A phenylalanine in a loop of the target sits at the heart of this site, where the starting nanobody meets it with both framework and CDR3 side chains. The target is type II secretion system protein H from Shewanellaceae, possibly a single domain of it. All structures and outcomes here are predictions from a model, and none has been checked by experiment.

Target sequence: MVTISIAAILLTVGAPSLNSLYQNTRADSGIKQIHQALYFARSHAISLGQNITVCPKNGSQCNNGKNNWKNGMIVFIDSDRNDVPDTPQSILIHVSAFHDKDIVQFNRAISIKFQPDGTTFGAAGTLTYCPDEADNESSKAVIINFAGRIRYSQDAVITCSTN

Starting nanobody (VHH): QVQLQESGGGLVQAGGSLRLSCAASGTTFRLDAMGWYRQAPGKERELVAGITDDGTTDYADSVKSRFTISRDNAKNTVYLQMNSLKPEDTAVYYCAAAAGRRGYADYWGQGTQVTVSS

Predicted starting complex, target first:
Amino acid sequence: MVTISIAAILLTVGAPSLNSLYQNTRADSGIKQIHQALYFARSHAISLGQNITVCPKNGSQCNNGKNNWKNGMIVFIDSDRNDVPDTPQSILIHVSAFHDKDIVQFNRAISIKFQPDGTTFGAAGTLTYCPDEADNESSKAVIINFAGRIRYSQDAVITCSTN
Amino acid sequence: QVQLQESGGGLVQAGGSLRLSCAASGTTFRLDAMGWYRQAPGKERELVAGITDDGTTDYADSVKSRFTISRDNAKNTVYLQMNSLKPEDTAVYYCAAAAGRRGYADYWGQGTQVTVSS
Repeated sequence: MVTISIAAILLTVGAPSLNSLYQNTRADSGIKQIHQALYFARSHAISLGQNITVCPKNGSQCNNGKNNWKNGMIVFIDSDRNDVPDTPQSILIHVSAFHDKDIVQFNRAISIKFQPDGTTFGAAGTLTYCPDEADNESSKAVIINFAGRIRYSQDAVITCSTN
Repeated sequence: QVQLQESGGGLVQAGGSLRLSCAASGTTFRLDAMGWYRQAPGKERELVAGITDDGTTDYADSVKSRFTISRDNAKNTVYLQMNSLKPEDTAVYYCAAAAGRRGYADYWGQGTQVTVSS
């Protein structure tokens, strides 16, 4: 009789903890992939002397929109800065779609472009990964400034926009 | 098509001030970002300041505290208040803007000369 009651307590406490761990793992993995893609793009813009674009994807094309980043992204050489890869070989990285329940937002409705000097123009902002819901405690973010510096957010509270 | 027109450049003594303006025409909607680059003779163009449509600003370290960027979203106009000018600030200043409404596009002005005499 006592062992059944103890087992019931352990099952109820353990299930919420596992969901939170899974959410944190997805957010940590997702934001690291985002950071790595941005860092790669900036580094190659400088080293190649080329304009490099990072955008939310639909197949091999940009699909710009604040909430479209959950579908993954592409990194490509974009010499004329028109959001169109000239050839399939222009695409340097494909990042696969993130978990379909997750919110991945950039707070600008434009692609992120790195110029040969390493700067961005127009793309200063925050990419935020929110697992499951906009106010999830496991949410993580990357901040990009106009100079092209890419850093993890250290804010105590990180949320996605519901608007 | 979007066109950017700079104004407010000129000659000023060190320690003086100038205010640059850049008006965007040829669009009815707000540009996602506007800002200023500069290029001194024999040097590469560098970012000076940028401002997003929601008011987030960023500055080059060499001009932080001395320059202030602002914008009037209703007029699609960006301003650069340049105080405590130094001879090192001598350059052609270019207005720039970006939009992403129908794919990414950026726009550049023709530039305005700023000369700071010692």

Numbering runs sequentially along each chain, without an antibody scheme. That phenylalanine is target F121, which lies against binder Y37, A96 and A98. Another, target F146, is met by binder A33, L47, T52 and D58. Binder D54 and D106 form salt bridges with target R108 and R81, respectively. This design is the first baseline, and each candidate is built on the baseline of the moment and compared with it.

The first candidate combines G50L in CDR2 with D106E in CDR3, and computed binding goes down sharply. In the baseline, G50 grazes target F146 and D106 pairs with target R81. The candidate cannot be placed reliably, so either the added bulk or the longer acid could be responsible.

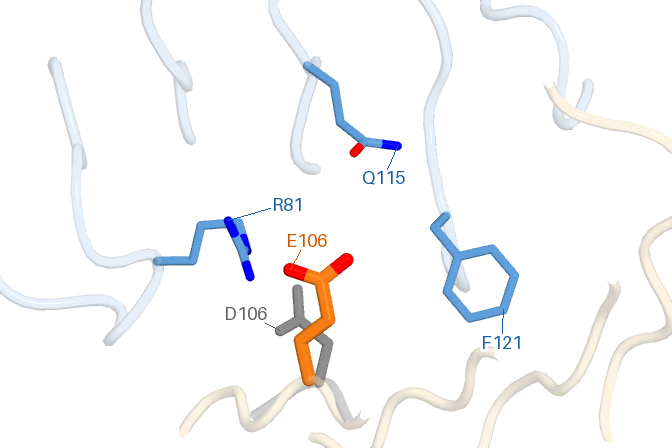
D106E overlaid on the earlier pose near target R81, Q115 and F121, with the old side chain gray, the new one orange and target residues blue. Throughout, dashed lines are the polar contacts of just the one model drawn; the text goes by what most predictions agree on, which may be fewer bonds.

R102G in CDR3 leaves predicted binding about the same, and the baseline stays. The arginine has no lasting contact, while the glycine skims target I110, S111, K113 and A123. The pose shifts: binder G103 gains a backbone hydrogen bond with target F121, and binder Y104 settles against target N51 and Q115. Losses, including the salt bridge from binder D54 to target R108, may cancel these gains.

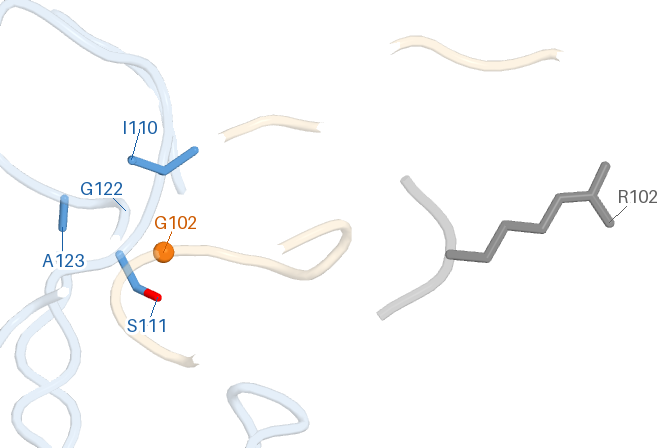
R102G near target I110, S111, G122 and A123, with the old binder overlaid on the new pose.

I51F in CDR2 with A99I in CDR3 is predicted to impair binding. I51 only brushes target F146, as A99 does target I110. Both substitutions add hydrophobic bulk, but with no dependable pose their effects cannot be separated.

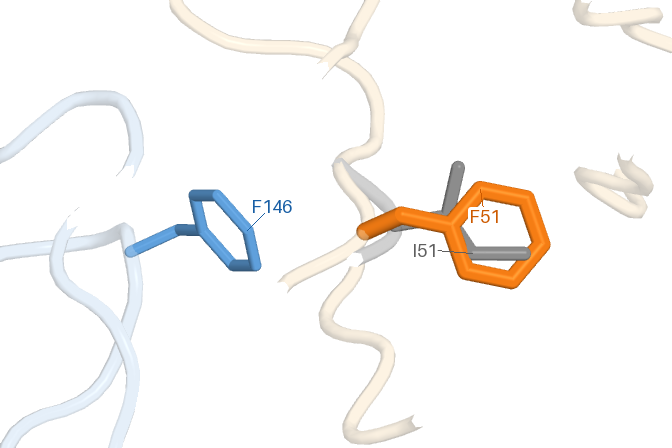
I51F overlaid on the earlier pose beside target F146.

Pairing G50L with T52E in CDR2 gives a much poorer predicted binder. T52 hydrogen-bonds to target R108 and rests against both it and target F146. Glutamate could in principle pair with the arginine, but would also bring charge close to the aromatic ring. No trustworthy pose emerges, and G50L may account for some or all of the loss.

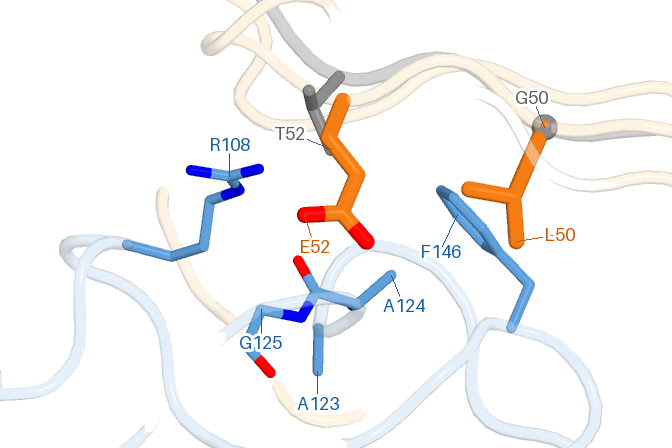
T52E and G50L overlaid on the earlier pose near target R108, A123 and F146.

The calculation strongly disfavors D58T in CDR2 together with D106E. D58 lies against target N145 and F146 and hydrogen-bonds to the F146 backbone. Threonine may not reach that backbone, and glutamate may misalign the bridge to target R81, though the new contacts are unresolved.

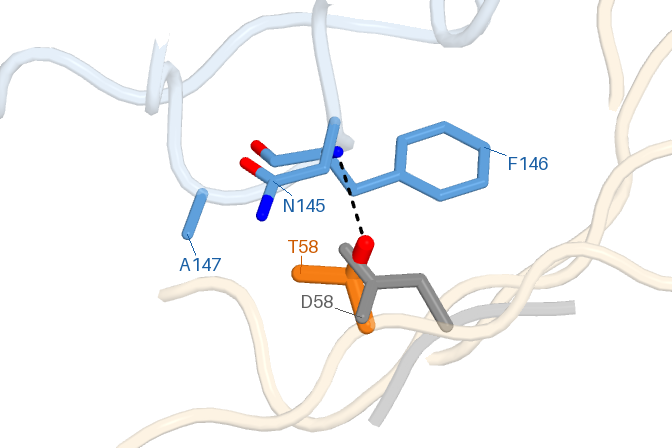
D58T beside target N145, F146 and A147.

G50A alone is expected to reduce affinity. Adding just a methyl group where glycine lightly touches target F146 leaves the pose uncertain. This suggests there is little spare room beside the ring, or that the binder backbone needs glycine here.

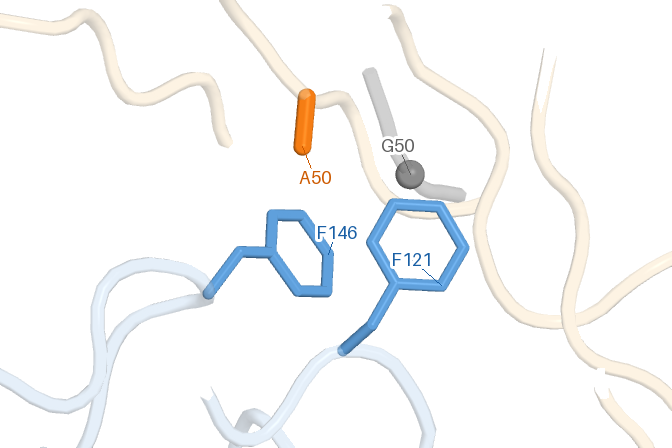
G50A near target F121 and F146.

With D32Y in CDR1 and I51V in CDR2, computed binding goes down. D32 rests on target I110, and I51 is at the fringe of target F146. Tyrosine might seem a natural partner for isoleucine, but the complex is too uncertain to show what either substitution does.

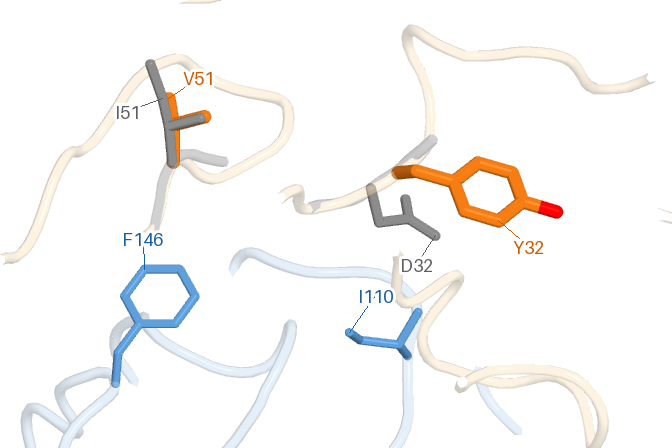
D32Y and I51V overlaid on the earlier pose near target I110 and F146.

G50F is predicted to impair binding severely. Glycine's faint contact with target F146 gives way to no settled arrangement. Alanine costs something here and phenylalanine costs more, which fits a tight space and both results involving leucine.

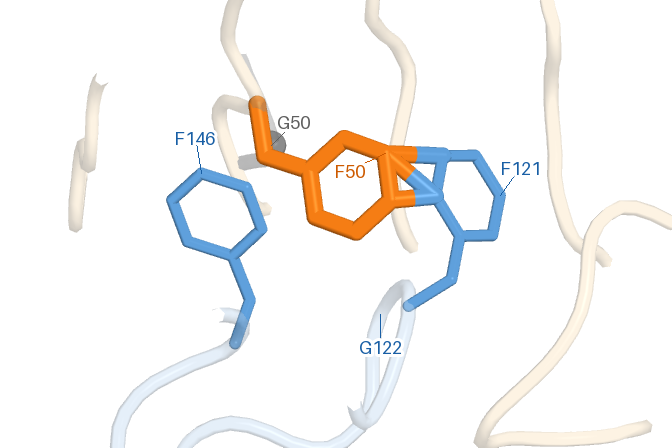
G50F near target F121, G122 and F146.

D106T makes a poorer predicted binder. Neutral threonine cannot reproduce the aspartate's salt bridge with target R81. That is the likely cause, although there is no reliable pose to confirm it.

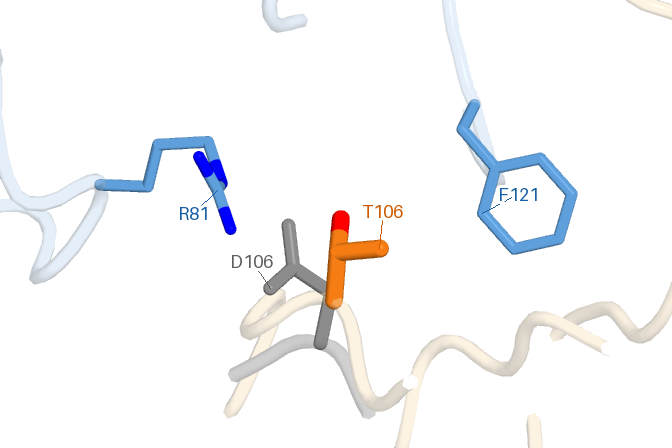
D106T overlaid on the earlier pose near target R81 and F121.

G103Y in CDR3 is predicted to improve binding and becomes the baseline. Glycine only skirts target N64 and D83, whereas tyrosine hydrogen-bonds to target R108 and lies against target R108, I110, G122 and A123. A ring with a polar tip plausibly suits this nonpolar patch edged by arginine.

The pose also moves. Binder D61 gains a salt bridge with target R149, and binder R102 hydrogen-bonds to the backbone of target D80 while approaching the like charge of target R81. In exchange, binder D32 leaves target I110, binder A33 leaves target G122, and binder Y37 loses its hydrogen bond to target Q115.

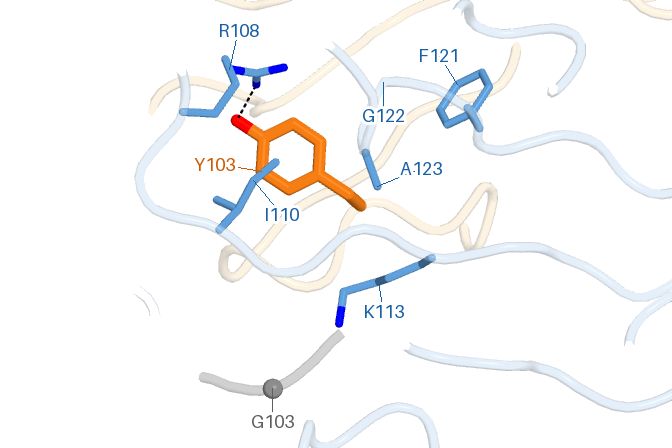
G103Y among target R108, I110, G122 and A123, with the old binder overlaid on the new pose.

On this baseline, A105M in CDR3 is strongly disfavored by the calculation. Alanine sits directly against target F121. The methionine candidate has no clear placement, perhaps because its longer side chain crowds the ring.

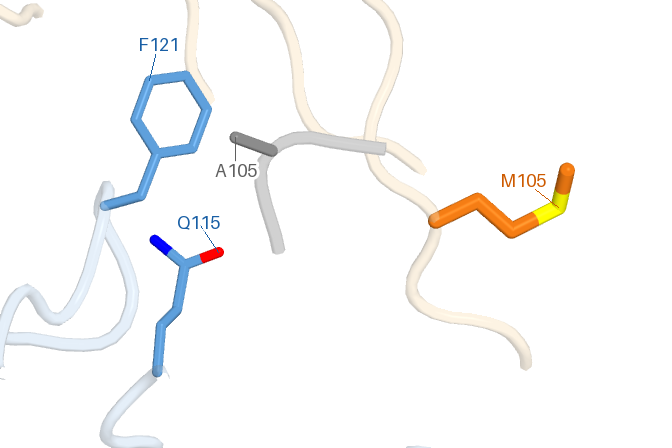
A105M overlaid on the earlier pose near target Q115 and F121.

Computed binding drops steeply with T56D in CDR2. Threonine makes only glancing contact with target F146, and the aspartate's position is unresolved. The contacts explain little, though a charge may be unwelcome at the edge of an aromatic patch.

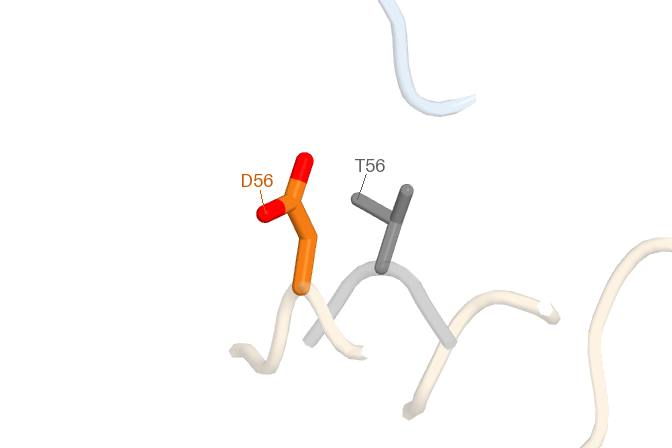
T56D, with no target residue close enough to be drawn.

Y103D plus Y104F in CDR3 is expected to reduce affinity greatly. The first removes the ring that spans target R108, I110, G122 and A123. The second takes the hydroxyl from a tyrosine nestled among target N51, R81, K113 and Q115. The model finds no firm pose, and either loss could matter.

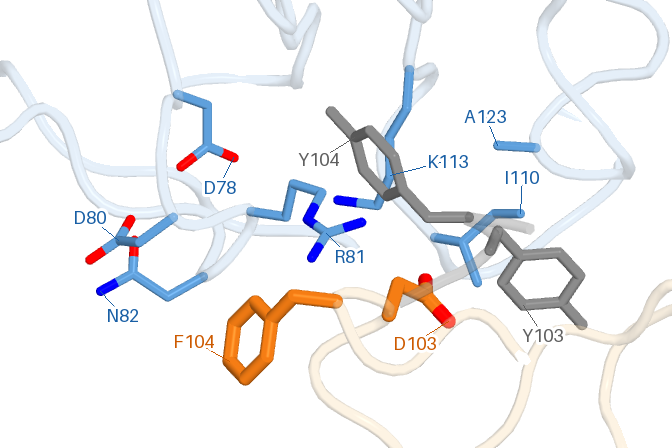
Y103D and Y104F overlaid on the earlier pose near target D78, R81, I110, K113 and A123.

A97W with A98L, also in CDR3, yields a far poorer predicted binder. A97 is marginally in touch with target F121, and A98 is snug against it. Larger side chains probably overfill this region or distort the loop, but the candidate cannot be positioned well enough to tell.

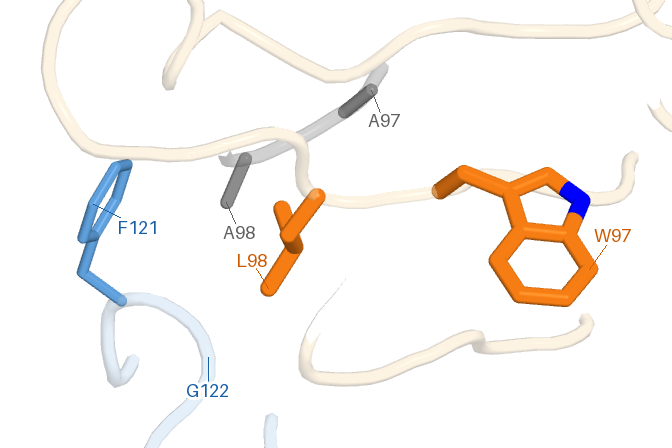
A97W and A98L near target F121 and G122.

Y104F by itself sends computed binding far down. Phenylalanine keeps the ring that meets target N51, R81, K113 and Q115, yet the pose becomes indeterminate. The hydroxyl presumably suits these polar neighbors, although the baseline contacts show no specific hydrogen bond to explain so large an effect.

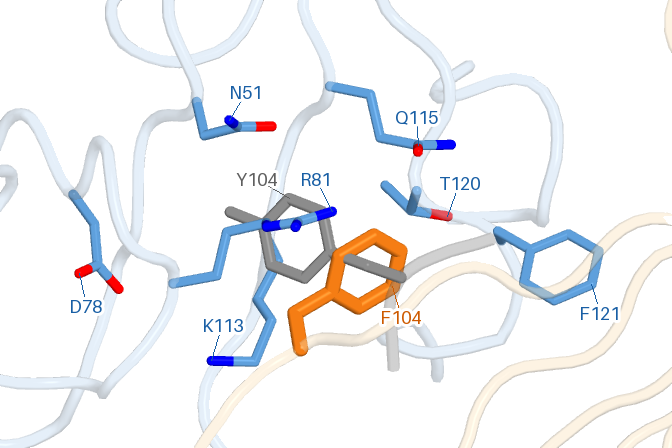
Y104F overlaid on the earlier pose among target N51, D78, R81, K113 and Q115.

F29R in CDR1 with R102G is favored by the calculation, and both substitutions enter the baseline. Position 29 has no persistent target contact before or after. Removing R102 gives up hydrogen bonds to the backbone of target D80 and R81, but also takes a positive charge away from R81. The glycine lightly touches target K113 and A123, and binder L47 gains contact with target F121.

Relief of repulsion would explain why R102G made no difference earlier, when the arginine had no steady contact. Neither substitution is tested alone on this baseline, however, so the credit stays with the pair.

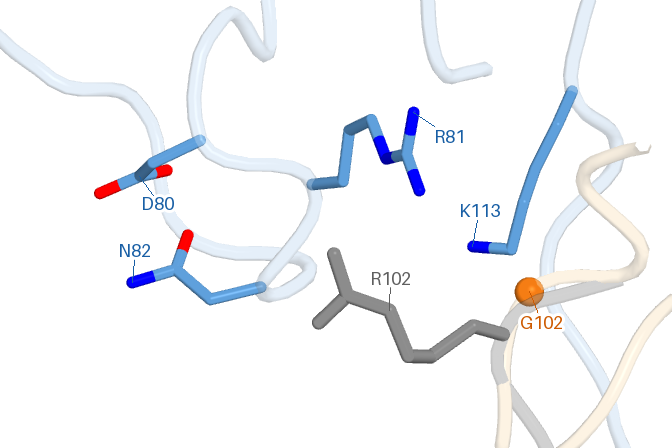
R102G near target D80, R81, N82 and K113.

T56I is expected to enhance affinity and is carried forward. Where threonine scarcely reaches target F146, isoleucine presses against both F146 and target R108. Binder Y103 also gains a hydrogen bond from its backbone to target Q115. Together with the aspartate result, this suggests that position 56 prefers a nonpolar side chain able to cover the ring and the arginine's hydrocarbon stem.

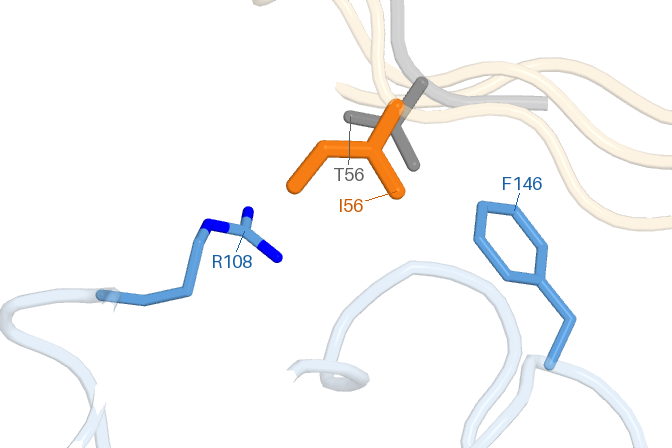
T56I beside target R108 and F146.

The best design overall carries F29R, T56I, R102G and G103Y. It is a far better predicted binder than the starting nanobody, with moderate confidence in its modelled interface.

Final nanobody: QVQLQESGGGLVQAGGSLRLSCAASGTTRRLDAMGWYRQAPGKERELVAGITDDGITDYADSVKSRFTISRDNAKNTVYLQMNSLKPEDTAVYYCAAAAGRGYYADYWGQGTQVTVSS

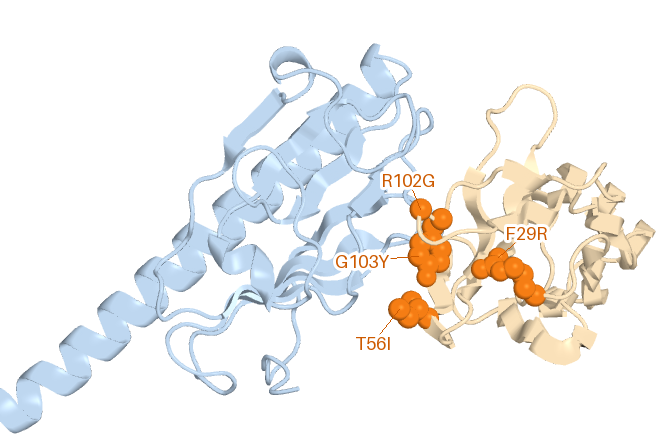
The whole final complex, with the target pale blue, the binder pale orange and side chains that differ from the start as orange spheres.

The predictions favor a binder that fits closely around target F121 and F146. Binder Y37 and L47 meet F121 along with alanines at 33, 96, 98 and 105. Around F146, the favored binder residues are L47, T52, a nonpolar side chain at 56 and an aspartate at 58 that reaches the target backbone, with glycine kept at 50.

In CDR3, they favor tyrosine at 103 for the patch by target R108 and I110, and tyrosine with its hydroxyl intact at 104. Binder aspartates at 61 and 106 complement target R149 and R81. The clearest things to avoid are added bulk at binder 50 or 105, an acid at 56, phenylalanine at 104 and loss of the charge at 106. With less certainty, since they come from paired substitutions, the predictions also argue against enlarging 97 and 98, lengthening the acid at 106, or leaving a positive charge at 102 beside target R81.